# A nanobody against a DUF86 domain-containing protein

The target in this study was a DUF86 domain-containing protein, and the binder was a nanobody of 125 residues.

Target sequence: MKSRLGDKVRLLHIKEAIIEVLSYVDGVNFEAFEANSMIYNASIRQLEVIGEASNRLSEELRKQYPNIPWRQIVGLRNMLIHEYFGVDINIVWDVIRNELPPLLITINEMIDLLEEE

Starting nanobody: QVQLQESGGGLVQPGSSLRLSCAASLFLFDMRAMHWVRQAPGKGPEWVSIISIEGDKINYATSVKGRFSISRDNPSKTLYLQMNSLRPEDSAVYYCARSAGYNILTPSVDAVDYRGQGTQVTVSS

Predicted structure:
Amino acid sequence: MKSRLGDKVRLLHIKEAIIEVLSYVDGVNFEAFEANSMIYNASIRQLEVIGEASNRLSEELRKQYPNIPWRQIVGLRNMLIHEYFGVDINIVWDVIRNELPPLLITINEMIDLLEEE
Amino acid sequence: QVQLQESGGGLVQPGSSLRLSCAASLFLFDMRAMHWVRQAPGKGPEWVSIISIEGDKINYATSVKGRFSISRDNPSKTLYLQMNSLRPEDSAVYYCARSAGYNILTPSVDAVDYRGQGTQVTVSS
């Protein structure tokens, strides 16, 4: 059951996964990222955690944030993985650098709102 | 790095139609609302149209409403602008542009974080 009470735990999981990925690339340029399979594989794993935790959020909470692409975030793994060749590292890099920071801001706002309840 | 590549511009007569395409790569196209923006010589950029991630929410500048149609094909990562009943005042470089926010539908040139190189549309007799 995806309950409203579980939403805070799931948001904290999303927050922690975003912070973890951002830490992996701190001080890392794209060339180093592409060359280091430990970094990009760890990053991909955390993106999967974000999708899994997002899938467990209540519909009530997700409806309150209709500008977040929840369906795409939940399916993030499938969007990143090529059927025969694995993952397009350029897209992983763009997600980390351009999608995760604004998502983190919104996730923190959602957590703050739930704490006020 | 984000890539947006426009095509389909050209020189046409008033009343003609053109269809612009924009091929997107190196980002998750399906996670961003998309815009068309245009800029005529000696003028500032003008917002033209926006389409939501799912294509279910669309808006147009009043100057083009009823004549232009925006669409997207998420499987092919392509944005389109169908331009009908073209007028000389539609002459401009047309840019495909990515919304700075996810599905934020702000109808403004200030709401984009990246645009392509553009394709020239010239409407003259």
């Amino acid at each position: 059951m995806k309950s409203r009470l579980g939403d805070k735990v799931r948001l904290l999981h999303i927050k922690e996964a975003i912070i973890e990925v951002l830490s992996y690339v701190d001080g890392v340029n794209f060339e180093a990222f592409e060359a280091n399979s430990m970094i990009y594989n760890a990053s991909i794993r955390q993106l999967e955690v974000i999708g899994e935790a997002s899938n467990r959020l209540s519909e009530e909470l997700r409806k309150q944030y209709p500008n977040i692409p929840w369906r795409q975030i939940v399916g993030l793994r499938n969007m990143l993985i090529h059927e025969y060749f694995g993952v397009d590292i350029n897209i992983v890099w763009d997600v980390i650098r351009n999608e995760l920071p604004p998502l983190l801001i919104t996730i923190n706002e959602m957590i703050d709102l739930l704490e006020e309840e | 790095q984000v890539q947006l590549q426009e095509s389909g511009g050209g020189l046409v007569q008033p009343g003609s139609s053109l269809r612009l395409s924009c091929a997107a790569s190196l980002f998750l196209f399906d996670m961003r609302a998309m815009h068309w923006v245009r800029q005529a010589p000696g003028k500032g950029p003008e917002w033209v149209s926006i389409i939501s991630i799912e294509g279910d929410k669309i808006n147009y500048a009043t100057s083009v409403k009823g004549r232009f149609s925006i669409s997207r094909d998420n499987p092919s990562k392509t944005l389109y602008l169908q331009m009908n009943s073209l007028r000389p005042e539609d002459s401009a470089v047309y840019y495909c542009a990515r919304s700075a926010g996810y599905n934020i539908l702000t109808p403004s040139v200030d709401a984009v974080d990246y645009r392509g190189q553009g394709t020239q549309v010239t409407v003259s007799s």

The site comprised a target loop, P66 to P69, and helical residues between R71 and T106, where hydrophobic side chains mixed with polar and charged ones. Numbering is sequential along each chain and follows no antibody scheme.

All structures were modelled, and every binding outcome was a prediction drawn from them, not a measurement. Each mutant was built on and compared with the baseline, the best design up to that point. The first baseline, the starting nanobody, could not be placed reliably on the target.

## Mutant 1: Y to W at position 102

Changing Y to W at position 102, in CDR3, was a large gain for predicted binding. The nanobody now took a defined position, with W102 lying against target I68, P69, P102 and L103 and hydrogen bonding to target E99. An indole offers more nonpolar surface than a phenol while still donating a hydrogen bond, which probably suited this hydrophobic patch with an acid at its edge. The mutant became the baseline.

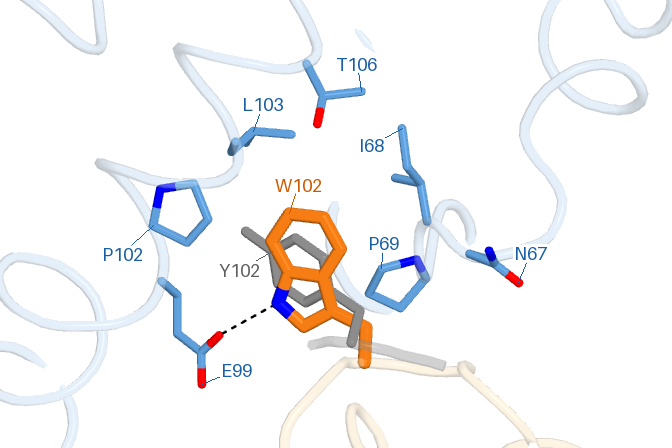
Y to W at position 102, with the old side chain gray, the new one orange, and target residues including I68, P69, E99, P102 and L103 blue. Only one of the repeated predictions is pictured each time, with dashes for its possible hydrogen bonds; some don't hold up in repeat predictions, and the text doesn't count them.

## Mutant 2: D to S at position 30, I to A at 53, L to R at 105

Incorporating these edits was predicted to reduce affinity sharply, and the baseline stood. Binder D30 had rested on target M79 and binder I53 on target P69, while binder L105 had no lasting partner. The mutant had no reliable placement. Shortening the contacting side chains may have removed support, although the new arginine could also have contributed.

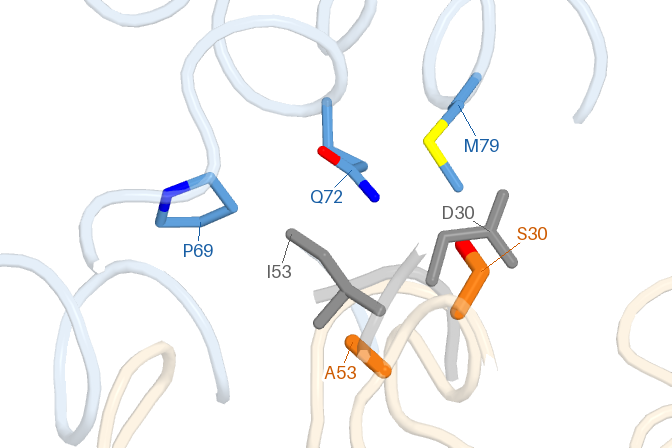
D to S at position 30 and I to A at 53, near target P69, Q72 and M79.

## Mutant 3: W to H at position 102

Here W to H at position 102 greatly lowered computed binding and was not kept. The model no longer settled on a binding mode. Histidine can also donate a hydrogen bond, but its smaller, more polar ring presumably could not cover target I68, P69, P102 and L103 as tryptophan had.

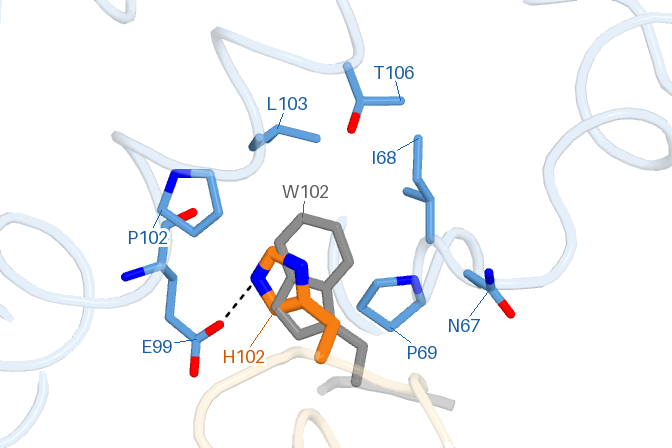
W to H at position 102, beside target I68, P69, E99, P102 and L103.

## Mutant 4: R to N at position 32

The mutant with R to N at position 32, set against the baseline, was a stronger predicted binder and replaced it. In CDR1, a salt bridge to target E99 became a hydrogen bond. Binder L26 gained contact with target N90, and binder M31 with target I73 and M79. Meanwhile, binder L28 left target V95, and binder W102 left target I68 and P102. The benefit may have come from this wider resettling more than from the new bond.

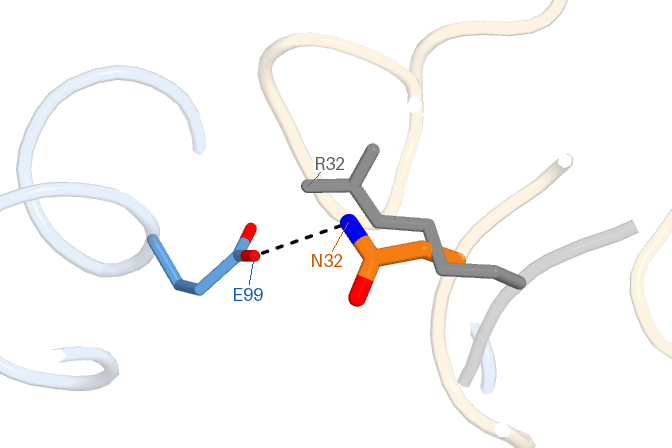
R to N at position 32, with target E99.

## Mutant 5: L to M at position 28

With L to M swapped in at position 28, the nanobody ended up a weaker binder in the prediction, so leucine stayed. Methionine retained leucine's contacts with target M79 and I91 and also reached L76. These contacts did not explain the loss, though ordering a more flexible side chain may have carried a cost.

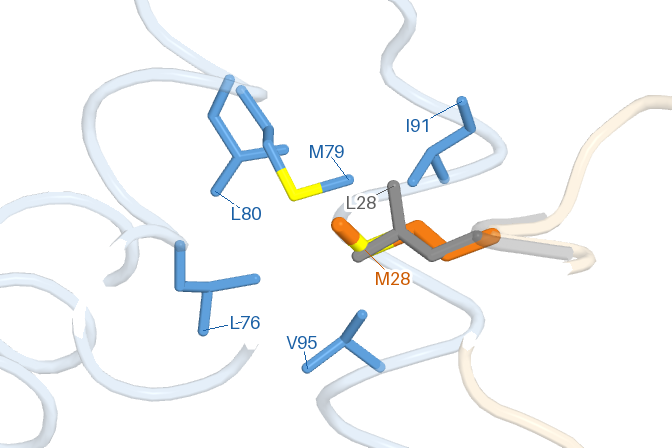
L to M at position 28, among target L76, M79, L80, I91 and V95.

## Mutant 6: L to W at position 28, I to L at 53

This pair of edits amounted to a large loss for predicted binding and was dropped. Binder L28 had sat against target M79 and I91, and binder I53 against target P69, but the mutant's position was uncertain. Both replacements were hydrophobic, which suggested a problem of shape: the bulk of tryptophan, the altered branching of leucine, or both.

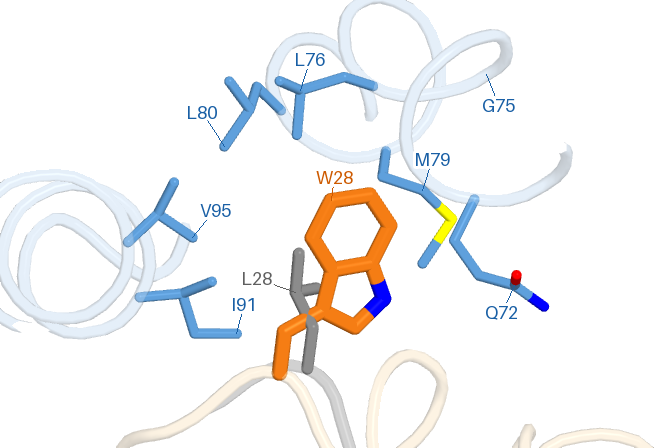
L to W at position 28, near target L76, M79, I91 and V95.

## Mutant 7: L to M at position 28, M to F at 31, I to D at 104

Incorporating these edits boosted modelled affinity and gave a new baseline. The nanobody shifted on the target. Its M28 reached target L76 and V95 as well as M79 and I91. Binder F31 lay against target P69, Q72, L76 and E99, where methionine had met Q72, I73 and M79. Binder position 104 traded a glancing contact with target P102 for one with N67.

Binder I53 also gained target Q72, and binder W102 regained target I68 and P102. Hydrogen bonds from binder N32 to target E99 and binder K57 to target N67 disappeared, as did a salt bridge from binder R98 to target D94. Better packing plausibly outweighed these polar losses, but no single edit could be credited. M28, unfavorable alone, was carried forward with the others.

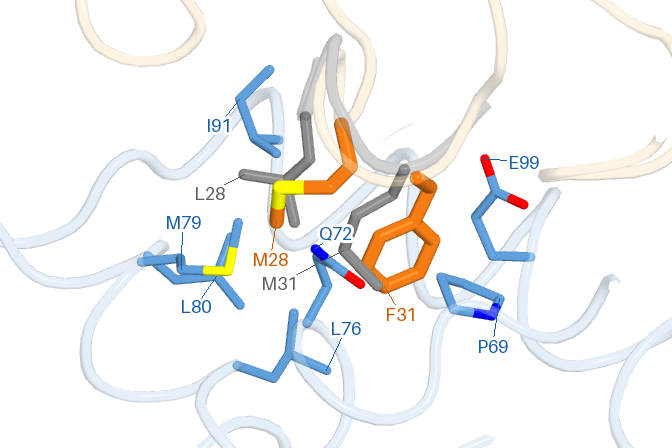
M to F at position 31 and L to M at 28, with target P69, Q72, L76, M79, I91 and E99.

## Mutant 8: N to R at position 32, D to K at 104

Here the paired edits raised predicted binding, and both entered the baseline. Binder N32 had only grazed target E99, whereas R32 formed a salt bridge with it. Binder K104 settled against target N67, which aspartate had merely brushed. Since asparagine had been preferred at position 32 earlier, either the shifted pose now suited arginine or the lysine supplied the gain.

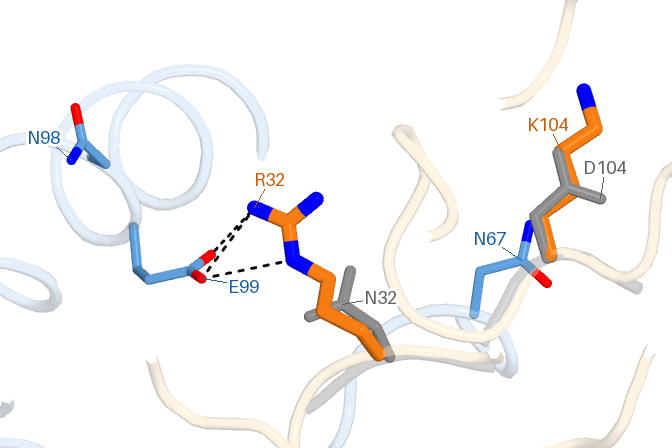
N to R at position 32 and D to K at 104, with target N67, N98 and E99.

## Mutant 9: D to Y at position 30, R to K at 98

This mutant was computed to be a weaker binder than the baseline and was set aside. Binder Y30 met target M79 as aspartate had, while binder K98 lost arginine's marginal contact with target E99. Binder M28 gained a backbone hydrogen bond to target D94 but left L76. That lost packing may have mattered, though neither edit was tested alone.

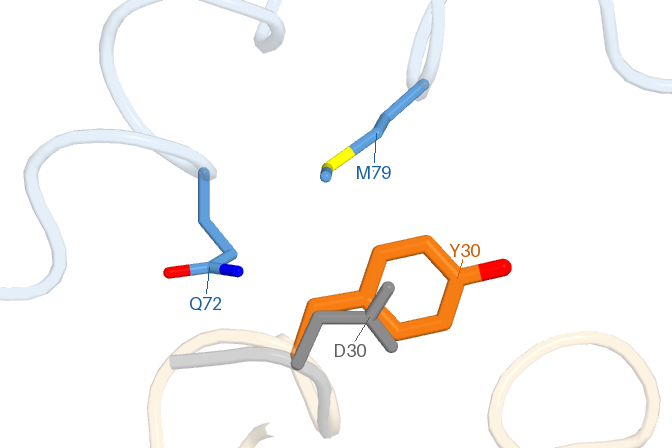
D to Y at position 30, beside target Q72 and M79.

## Mutant 10: I to W at position 53, E to R at 54, G to T at 101

With these edits swapped in, the nanobody ended up a far weaker predicted binder, and none was kept. No dependable complex emerged. In the baseline, binder I53 had rested on target P69 and Q72, and binder E54 had formed a salt bridge with target R71 and a hydrogen bond with Q72. Reversing that charge probably caused repulsion. Added bulk at position 53, or at 101 near target N67, may also have interfered.

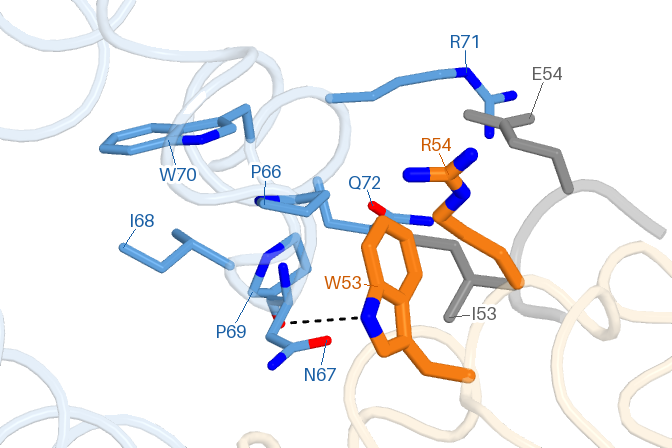
I to W at position 53 and E to R at 54, with target residues P66 to Q72.

## Mutant 11: W to N at position 102

Changing W to N at position 102 was a heavy loss for modelled binding, and tryptophan remained. Asparagine only skimmed target N67, giving up the contacts with target I68, P69, P102 and L103 and the hydrogen bond to E99. Binder M28 also lost target L76. As with tyrosine and histidine, the ability to hydrogen bond seemed insufficient without the broad indole.

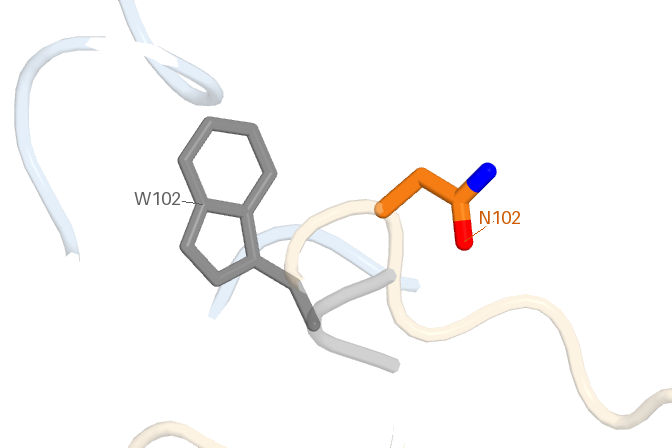
W to N at position 102, with the old binder laid onto the new pose.

## Mutant 12: L to G at position 26, K to G at 104

Incorporating these glycines reduced expected affinity, leaving the baseline unchanged. Binder L26 had leaned on target N90, whereas G26 made only faint contact with target I91 and D94. Binder G104 scarcely reached target N67, lysine's former partner. Binder M28 and F31 also lost target L76 and I73, respectively, suggesting that one or both outer side chains helped seat the center.

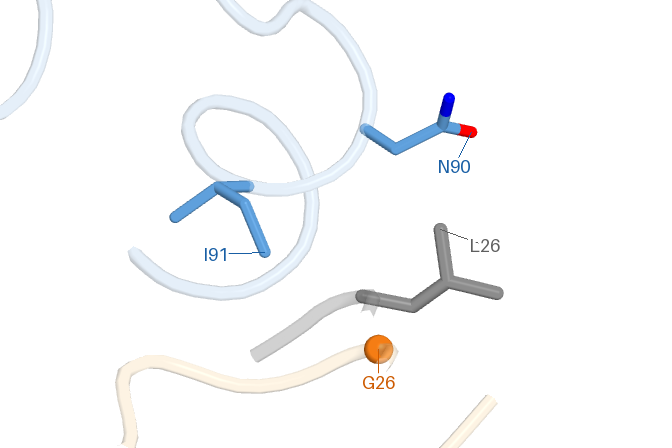
L to G at position 26, near target N90 and I91.

## Mutant 13: D to G at position 30, F to T at 31

Here the two edits lowered predicted binding steeply and were discarded. Binder G30 lost target M79 and just brushed Q72. Binder T31 kept target P69 and Q72 but lacked phenylalanine's reach to I73, L76 and E99, and binder I53 lost target Q72. The smaller side chains probably left too much of the helical surface uncovered.

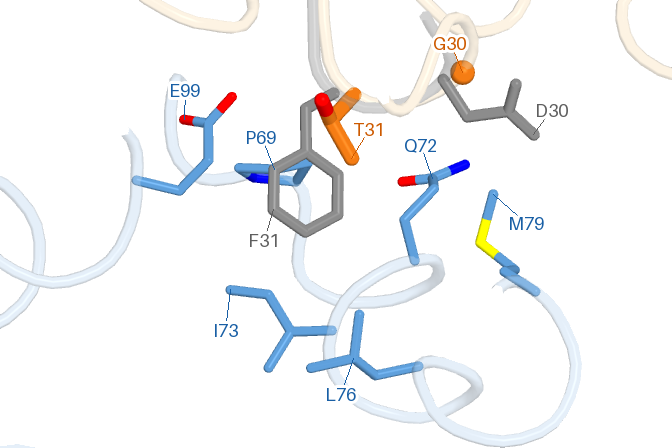
F to T at position 31 and D to G at 30, with target P69, Q72, I73, L76, M79 and E99.

## Mutant 14: F to Y at position 27, W to N at 102

Set against the baseline, this mutant was a much weaker binder in the model and went no further. Its orientation was unresolved. Binder F27 had only lightly contacted target I91 and D94, while binder W102 had covered the patch around target P69 and L103. Asparagine at 102 had already been very damaging alone, so the effect of the tyrosine could not be read.

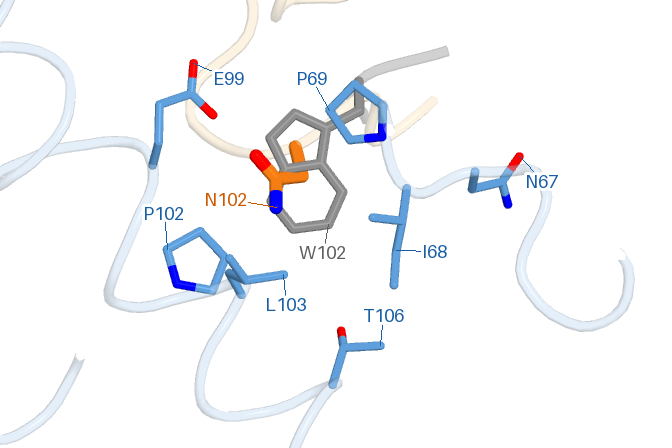
W to N at position 102, beside target I68, P69, E99, P102 and L103.

## Mutant 15: D to S at position 30, E to D at 54, K to G at 104

Swapping in these edits left a weaker predicted binder, and the baseline held. Binder D54 preserved the salt bridge to target R71 and the hydrogen bond to Q72. Binder S30 and G104, however, retained only slight contact with target M79 and N67, respectively. The thinner packing seemed the likelier cause, though a cost from the shorter acid was not excluded.

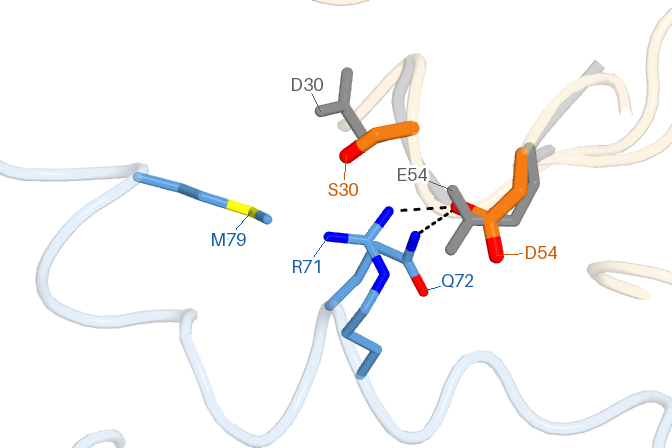
E to D at position 54 and D to S at 30, with target R71, Q72 and M79.

## Mutant 16: F to W at position 27

Changing F to W at position 27 was a large loss for computed binding and was not retained. The mutant could not be positioned with confidence. Phenylalanine's light contact with target I91 and D94 did not explain so large an effect. The bigger ring may have crowded the interface or distorted CDR1.

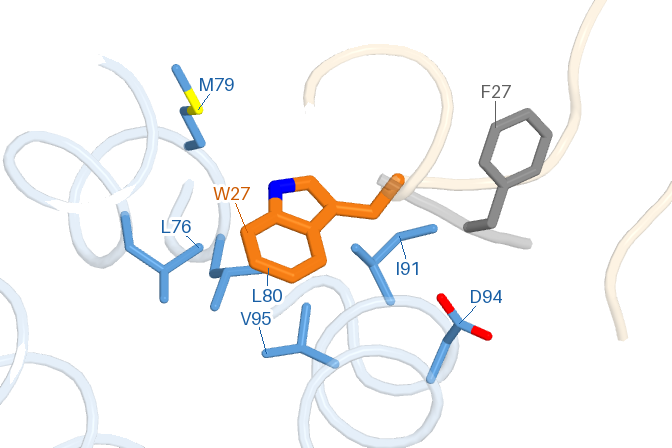
F to W at position 27, laid onto the baseline pose near target L76, M79, I91, D94 and V95.

## Mutant 17: F to K at position 31

Incorporating F to K at position 31 was predicted to reduce affinity severely, so phenylalanine stayed. Its ring had lain among target P69, Q72, I73, L76 and E99, and with lysine no clear binding mode remained. Despite the nearby acid, burying a charge in these largely nonpolar surroundings was probably costly.

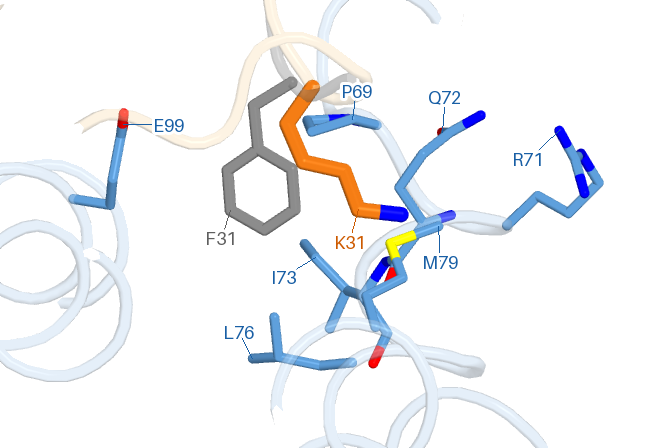
F to K at position 31, laid onto the baseline pose near target P69, Q72, I73, L76 and E99.

## The final design

Mutant 8 ranked best overall, with a confidently modelled interface and far better predicted binding than the start. Its net edits were L to M at position 28, M to F at 31, Y to W at 102 and I to K at 104.

Final nanobody: QVQLQESGGGLVQPGSSLRLSCAASLFMFDFRAMHWVRQAPGKGPEWVSIISIEGDKINYATSVKGRFSISRDNPSKTLYLQMNSLRPEDSAVYYCARSAGWNKLTPSVDAVDYRGQGTQVTVSS

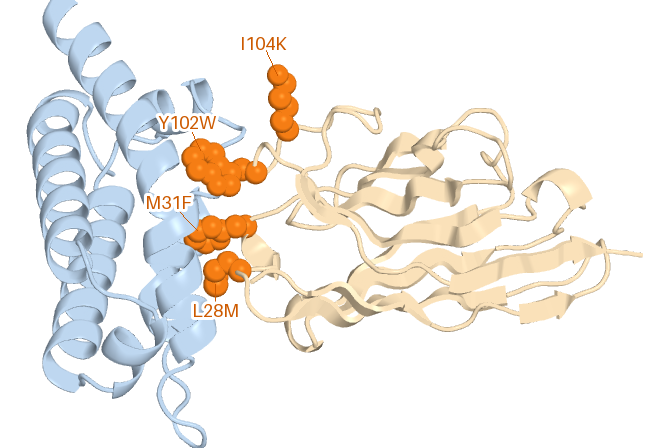
The final complex, with the target pale blue, the binder pale orange, and side chains that differ from the start as orange spheres.

## What the target wanted from a binder

The predictions most clearly favored tryptophan at binder position 102, covering target I68, P69, P102 and L103 while bonding to E99. They also favored phenylalanine at binder position 31, spanning target P69, Q72, I73 and L76. Binder M28 extended the hydrophobic contact to target M79, I91 and V95, but was favored only in combination with other edits.

Around this core, the preferred design placed isoleucine at 53 against target P69, an acid at 54 opposite target R71, and arginine at 32 opposite target E99, although asparagine had served better there in an earlier setting. Binder L26, D30 and K104 rested on target N90, M79 and N67, respectively, and binder N103 made a backbone hydrogen bond with target N67. Evidence for these supporting positions was less direct, coming mostly from combined edits or contacts alone.

The predictions disfavored smaller or more polar residues at binder position 102, lysine at 31 and tryptophan at 27. Combined edits also argued against added bulk at 28 and 53, a positive charge at 54, and trimming the supporting side chains to glycine, alanine or serine.